Designing a minibinder against a carboxymuconolactone decarboxylase-like protein

A tyrosine on a loop is the most distinctive residue of this site, offering both a ring to pack against and a hydroxyl for hydrogen bonding. It belongs to the target, a carboxymuconolactone decarboxylase-like domain-containing protein, whose site is otherwise built mostly from helices. The binder has 64 residues and three helices.

Target sequence: MSTNARTSERNNVPDTDNAPGESEALEYVNQMARARGYVLPYHKLMARADLDVLKAANGLVSAAYTRQRRLDKATKELIFITSLTVLKASPGHIAGHIRVALDLGVSPEEVLEAIEIALPEAGVVAFQHGFEVWADVVGATGIEPTVEVHGSAG

Starting binder sequence: MSLSLEDKALIYMLVHDIAKASKDPKEDAKEFLEQMKELYKKVDEEDKPFVQRVINELEKIINR

Co-folded model of the target and the binder:
């Protein structure tokens, strides 16, 4: 019961012009660019390396973080800042969420308090990392001692 | 279109990394600036101030 239609379909479909994995990854990245207006180096790399995981990660971020739920936007940003501080996330990652919080009307002092929450349970190394990012973002400066530091003559 | 919290955080992260970690900050800033100019045309009015801030920062990197 074989028919020429099946042979013709197979012969008429150029299935090797775009490798399925790379063609799908390109289409997804193009969709991200159109929908978001930007594409990060991370997105480009992950789409080629493991498209299914990139899709799942974006879905989780959407479900847990970016869609409207019970917590307001400012509260979610403060939780993120504290969590990223504990993890010692990259300075850029922490700075990005600090700046989003500031845009939402969170004060620099409130952001600092969120970072300070990391200190009692996660320790000074994590806290200092987040604190230094905060200081850079908000332009904080240190207090200079007005007394001579012992040992400067030696 | 409206920008999510994640969109804004990721855009700020890339700007930070261009300014502080890139091997070629000016070229990377020029490339991202073109994306932000197109984004400006698409976003809702409430998000235009955010995109303008990013544009201004990228222009500073290009011109320093």
């Amino acid at each position: 019961m074989s028919t020429n239609a099946r042979t013709s379909e197979r012969n008429n479909v150029p299935d090797t012009d775009n490798a399925p994995g790379e063609s799908e990854a390109l289409e997804y990245v193009n969709q991200m660019a159109r929908a978001r207006g930007y594409v990060l180096p991370y997105h480009k790399l992950m789409a080629r390396a493991d498209l299914d995981v990139l899709k799942a990660a974006n879905g989780l971020v959407s479900a847990a973080y970016t869609r409207q739920r019970r917590l307001d936007k400012a509260t979610k940003e403060l939780i993120f800042i504290t969590s990223l501080t504990v993890l010692k996330a990259s300075p850029g990652h922490i700075a990005g969420h600090i700046r989003v919080a500031l845009d939402l009307g969170v004060s620099p002092e409130e952001v600092l308090e969120a970072i300070e929450i990391a200190l009692p349970e996660a320790g000074v190394v994590a806290f200092q990392h987040g604190f230094e990012v905060w200081a850079d973002v908000v332009g904080a400066t240190g207090i200079e001692p007005t007394v001579e530091v012992h040992g400067s003559a030696g | 279109m409206s920008l999510s919290l994640e969109d804004k955080a990721l855009i700020y992260m890339l700007v930070h990394d261009i300014a502080k970690a890139s091997k070629d900050p000016k070229e990377d800033a020029k490339e991202f600036l073109e994306q932000m100019k197109e984004l400006y045309k698409k976003v809702d009015e409430e998000d235009k101030p955010f995109v303008q801030r990013v544009i201004n920062e990228l222009e500073k990197i290009i011109n320093r």

In the starting design, the binder's helix 1 meets that tyrosine, target Y38, with D7 and I11. The same helix places L5 and E6 against target Y65, lays A9, Y12, M13 and H16 along the target helix that includes P91 to D103, and pairs K20 with target D136. All structures here are computed, so every effect on binding is a prediction and not a measurement.

1. The first candidate changes E to N at position 31 and K to N at position 42, and predicted affinity increases. Both lie in helix 2. Position 31 has no stable target contact before or after, and N42 gives up the lysine's faint touch on target A33 and R34. Elsewhere, binder D7 settles against target R36 and binder L14 against target Y38, while binder Q35 loses its hydrogen bond to the backbone of target V39. The benefit may be indirect, since the contacts of the substituted residues do not explain it. Both substitutions enter the running best.

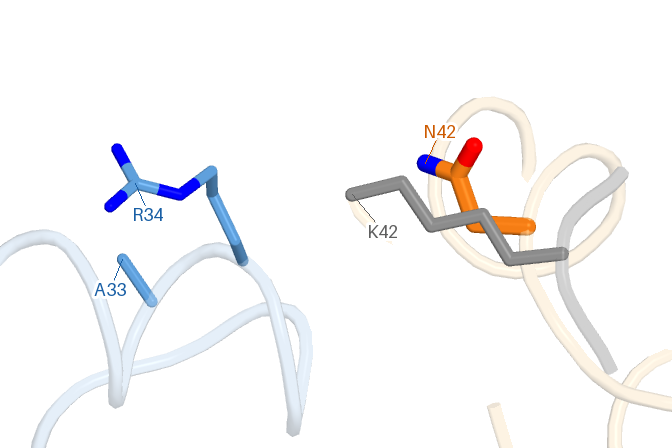
K to N at position 42 near target A33 and R34, with the old side chain gray, the new one orange and target residues blue. Dashes in these pictures mark polar contacts in a single prediction; the discussion ignores those that don't recur across predictions.

2. Changing D to G at position 17 and F to W at position 32 is predicted to weaken binding greatly. In the running best, D17 of helix 1 only grazes target G92, and F32 of helix 2 grazes target G37 and Y38. The candidate has no reliable bound arrangement to inspect. Glycine may destabilize the helix, or tryptophan may be too bulky beside the target loop.

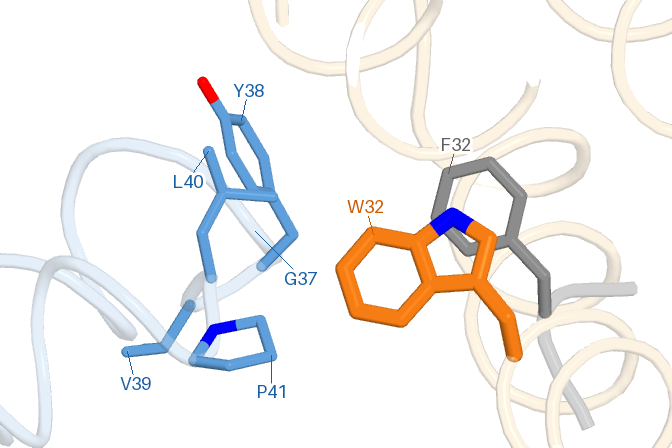
F to W at position 32, with target G37, Y38, V39, L40 and P41.

3. With L to K at position 5 and E to Q at position 6, predicted affinity decreases sharply. Near the start of helix 1, L5 rests against target Y65, K73 and L104. K5 gains a salt bridge to target E77 and a hydrogen bond to the backbone of K73, but it trades L104 for V100 and approaches the like charge of target K76. Q6 keeps the glutamate's packing on target V61 and Y65 without its charge. Repulsion at position 5, loss of the acid at position 6, or both may outweigh the new bonds.

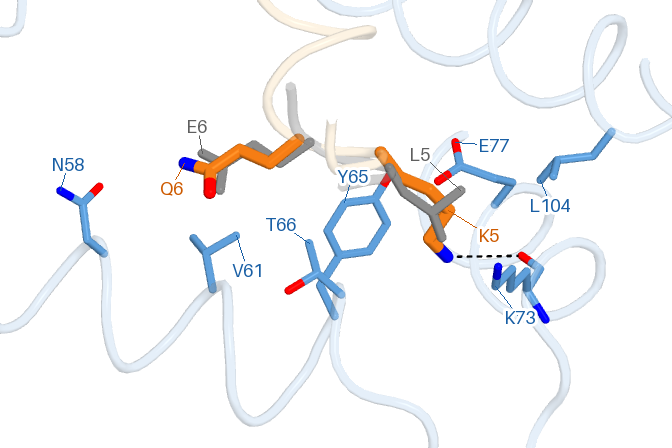
L to K at position 5 and E to Q at position 6, among target V61, Y65, K73, E77 and L104.

4. For M to L at position 1 and K to Y at position 20, the predicted effect is negative. The binder's first residue, in a loop, shifts from target A35 to R36. Y20 replaces the salt bridge to target D136 with a hydrogen bond, plausibly a poorer match for a carboxylate. Binder Q35 regains its hydrogen bond, but the packing that D7 and L14 acquired in candidate 1 disappears.

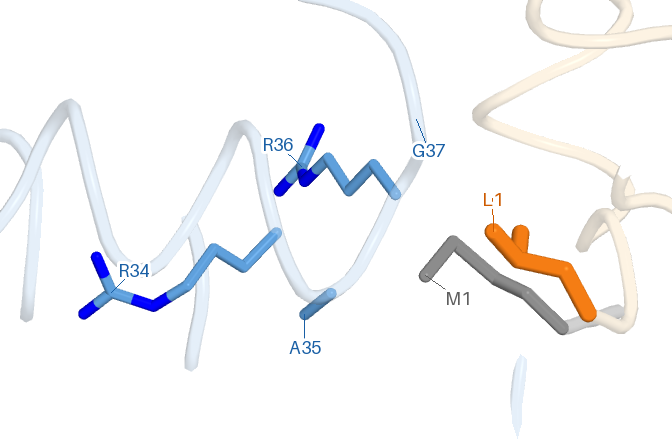
M to L at position 1, beside target R34, A35, R36 and G37.

5. This candidate carries L to R at position 5 and K to V at position 20, and it is predicted to bind far more weakly. R5 reaches target E77, as the lysine did, and hydrogen bonds to the backbone of Y65, but it lies close to the positive target K73. V20 loses the bridge to target D136, and binder S4, D7 and L14 each lose packing. A new salt bridge seems to offer little when a like charge sits next to it, although the valine may share the blame.

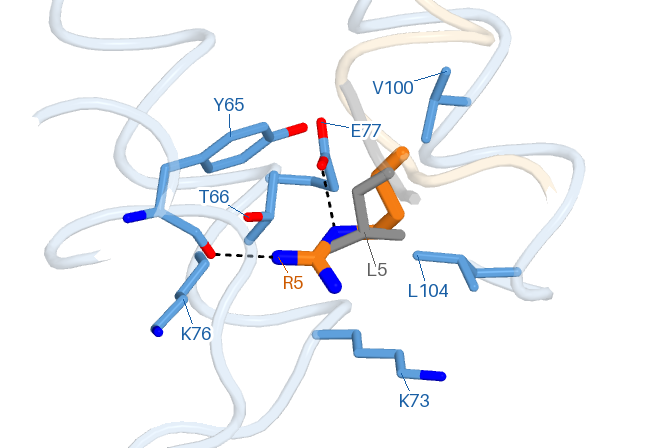
L to R at position 5, with target Y65, K73, K76, E77 and V100.

6. Predicted affinity decreases with L to A at position 14 and K to Y at position 20. L14 in helix 1 covers target Y38 and L40, whereas the short alanine hardly reaches L40. This time Y20 only brushes target D136. The lost salt bridge is a feature shared with candidates 4 and 5, and reduced cover of the loop may add to the cost.

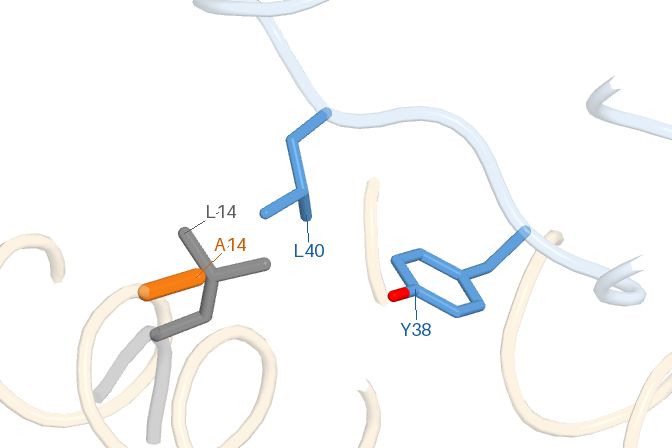
L to A at position 14, facing target Y38 and L40.

7. Substituting E to T at position 6 and K to I at position 8 has a strongly negative predicted effect. T6 keeps target V61 but loses Y65, while I8 turns a marginal contact with target V100 into packing. Binder S4 also leaves target T66, and binder L14 leaves Y38. As in candidate 3, position 6 loses its acid, and the added hydrophobic contact apparently cannot compensate.

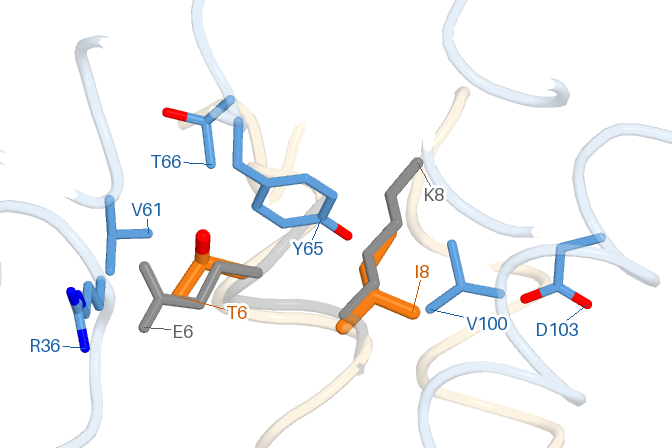
E to T at position 6 and K to I at position 8, with target R36, V61, Y65 and V100.

8. Together, L to N at position 5 and A to T at position 9 are predicted to weaken binding. N5 touches target Y65 and V100 but no longer K73 or L104. T9 keeps the alanine's contact with target H97, adds a hydrogen bond to it and reaches G96, which binder Y12 now leaves. Binder D7 and L14 lose packing too. These polar groups may not repay the cost of shedding water in partly nonpolar surroundings.

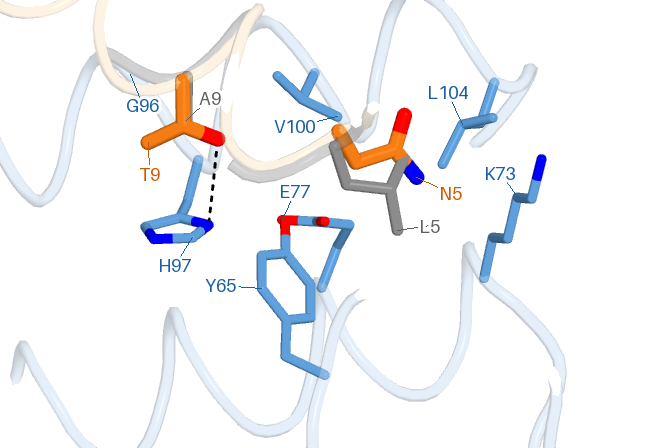
L to N at position 5 and A to T at position 9, near target Y65, G96, H97 and V100.

9. With L to K at position 14 and N to R at position 63, predicted affinity increases. K14 stays on target Y38 but releases L40. Lysine can lay its methylene groups against a ring while keeping its charge in water, which may suit this spot. Position 63, in helix 3, makes no lasting target contact in either form. Binder L10 and I11 now lie against target R36, with I11 leaving Y38. Neither substitution can be credited alone, and both are carried forward.

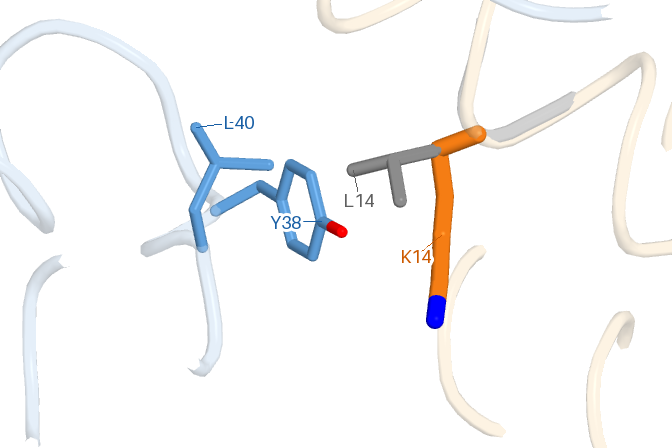
L to K at position 14, beside target Y38 and L40.

10. A large decrease in predicted affinity follows E to R at position 6 and F to M at position 32. In the running best, E6 sits on target V61 and Y65, and F32 on target Y38. The candidate cannot be placed on the target with confidence. Reversing the charge near target R36 is a plausible cause, though removing the aromatic ring at position 32 may also matter.

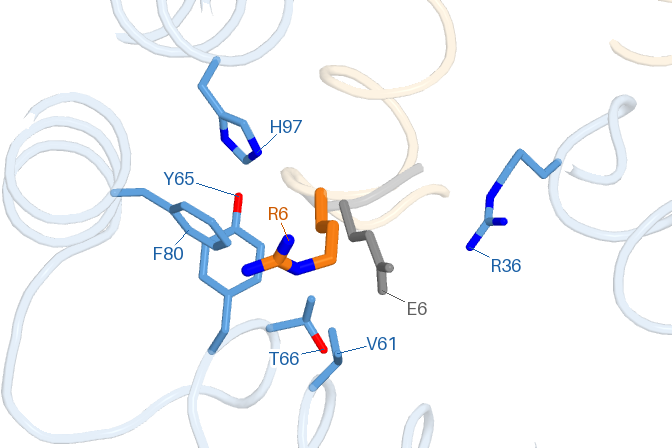
E to R at position 6, laid onto the earlier design's pose, with target R36, V61 and Y65.

11. For E to D at position 6 and Q to S at position 35, the predicted effect is positive. D6 preserves the packing on target V61 and Y65 and adds a salt bridge to R36. In helix 2, Q35 only skimmed target G37, whereas S35 fits against it and hydrogen bonds to its backbone. Both shorter side chains appear to position their polar groups better, though their contributions cannot be separated. This candidate becomes the running best.

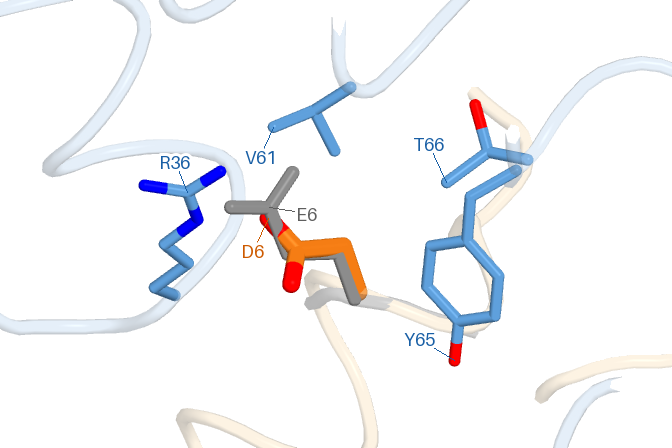
E to D at position 6, among target R36, V61, Y65 and T66.

12. Changing D to N at position 6 and D to L at position 17 is predicted to weaken binding severely. No dependable pose emerges. Asparagine resembles aspartate in shape but cannot form its salt bridge with target R36. D17 has only a glancing contact with target G92, yet this is the second candidate to replace it and lose a clear pose, so it may have a role that the contacts do not reveal.

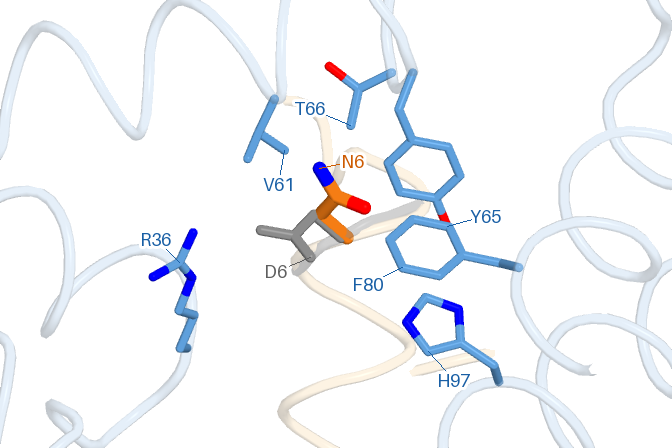
D to N at position 6, superimposed on the earlier design's pose, near target R36, V61 and Y65.

13. The candidate with K to A at position 14 and H to N at position 16 has lower predicted affinity. A14 still meets target Y38. H16 spans target P91, G92 and A95 at the start of a helix, while N16 retains only G92. Loss of the ring's broad contact is a reasonable explanation, although alanine at position 14 also accompanies the decrease in candidate 6.

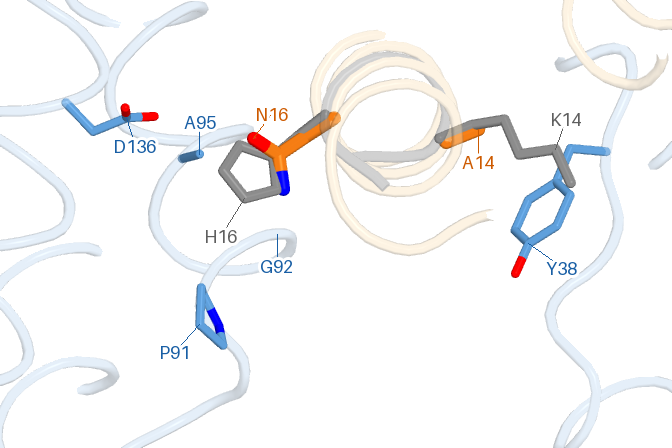
H to N at position 16 and K to A at position 14, with target Y38, P91, G92 and A95.

14. Predicted affinity decreases steeply with L to Y at position 3 and F to H at position 50. Old and new residues alike make only slight contact, position 3 in the opening loop with target A35 and position 50 in helix 3 with target D103. The contacts do not explain the result. One possibility is that these hydrophobic residues support the binder's own fold.

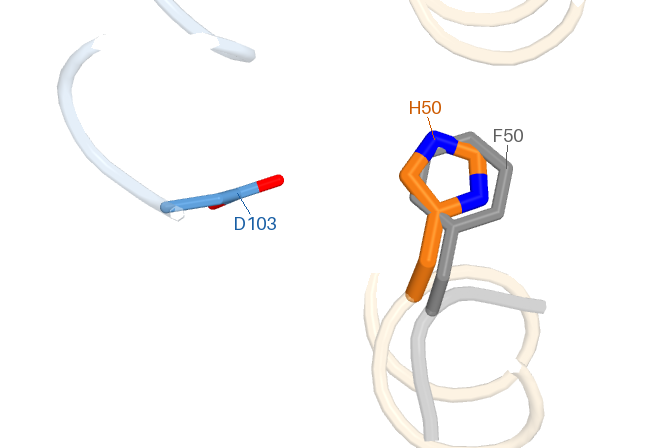
F to H at position 50, near target D103.

15. Combining M to A at position 1 with D to Y at position 6 has a large negative predicted effect. A1 loses the methionine's hold on target R34 and A35. Y6 still lies against target V61 and Y65, but the bridge to R36 is gone. Although binder L5 gains target V100 and L104, packing seems a poor replacement for the charge at position 6.

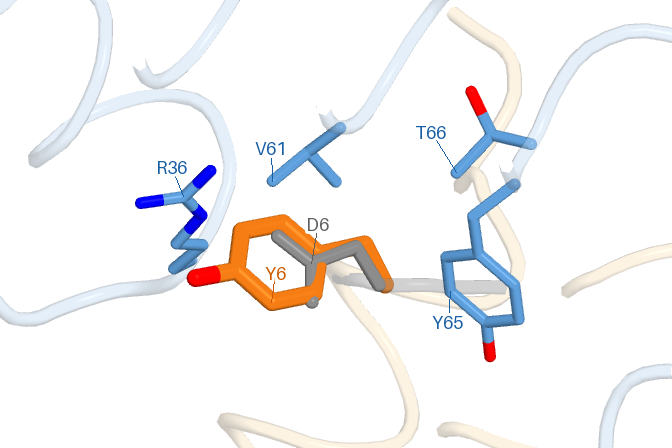
D to Y at position 6, with target R36, V61, Y65 and T66.

16. With L to A at position 5 and A to V at position 9, predicted affinity is essentially unchanged. A5 keeps target Y65 and loses K73. V9 extends from target H97 to G96 and V100, while binder Y12 loses G96. Added nonpolar contact at one position may offset its loss at the other, or both substitutions may be nearly neutral. The running best keeps L5 and A9.

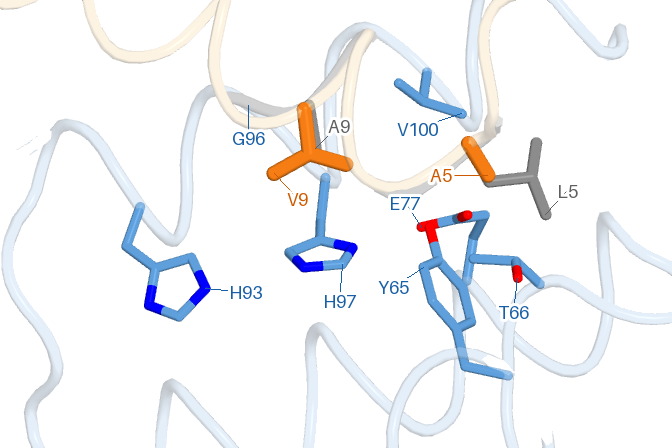
L to A at position 5 and A to V at position 9, near target Y65, G96, H97 and V100.

17. The substitutions D to S at position 6 and Y to T at position 12 are predicted to weaken binding greatly. The model finds no trustworthy placement. Serine lacks the charge that pairs with target R36. Threonine is probably too short to replace Y12, which stretches across target G96, R99, V100 and D103 and hydrogen bonds to D103. Either loss could be responsible.

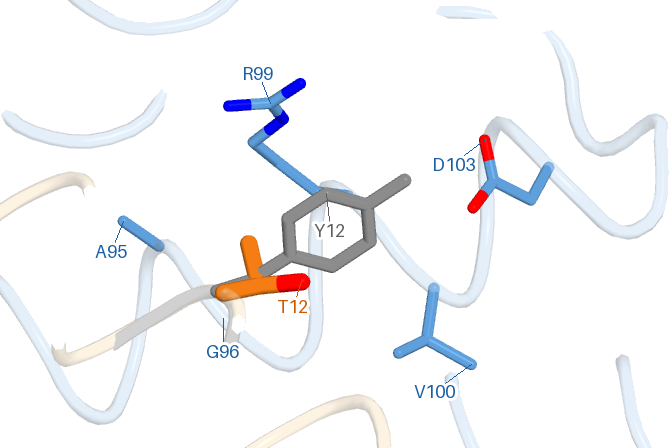
Y to T at position 12, laid onto the earlier design's pose, with target G96, R99, V100 and D103.

18. For L to K at position 5 and H to S at position 16, predicted affinity decreases sharply. The bound arrangement is uncertain, so the explanation rests on the earlier contacts. Lysine would bring a positive charge to where L5 meets target Y65 and K73, and serine would probably cover less of target P91, G92 and A95 than histidine does.

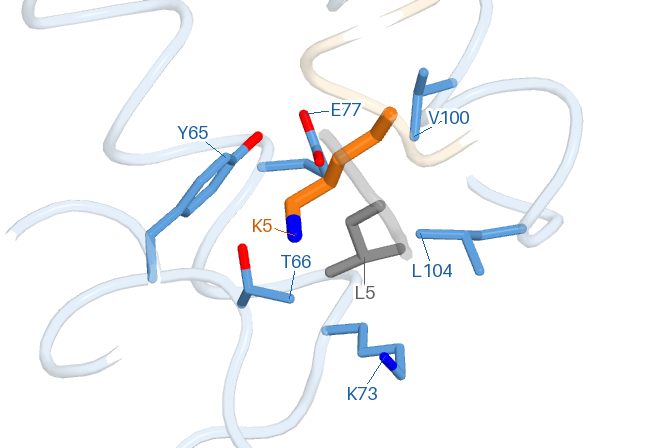
L to K at position 5, among target Y65, K73, E77, V100 and L104.

The best design overall is candidate 11, which has a confidently modelled interface and is predicted to bind far better than the start. It carries E to D at position 6, L to K at position 14, E to N at position 31, Q to S at position 35, K to N at position 42 and N to R at position 63.

Final binder sequence: MSLSLDDKALIYMKVHDIAKASKDPKEDAKNFLESMKELYKNVDEEDKPFVQRVINELEKIIRR

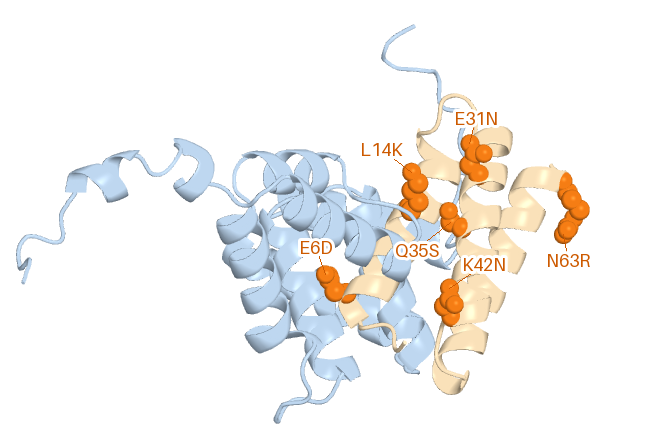
The whole final complex, with the target pale blue, the binder pale orange and the side chains that differ from the start as orange spheres.

Because the substitutions come in pairs, what this target wants at any single position remains an inference. The predictions favor an interface carried by helix 1, and most consistently an acid at position 6, where aspartate pairs with target R36 while resting on V61 and Y65. Binder D7 also bridges to that arginine, and L10 and I11 pack against it. Along the target's helices, the predictions favor nonpolar residues at positions 5 and 9, the rings of Y12 and H16, and a lysine at position 20 for target D136. At the loop containing target G37 and Y38, the best design uses K14, F32 and a small hydrogen-bonding S35. Binder R53 and E57 add salt bridges to target D103 and R99, though no candidate tests them.

The predictions disfavor a neutral or positive residue at position 6, a positive one at position 5, smaller side chains at positions 12 and 16, and loss of the charge at position 20. They also suggest caution with L3, D17 and F50, which hardly touch the target but are replaced only in candidates with much lower predicted affinity.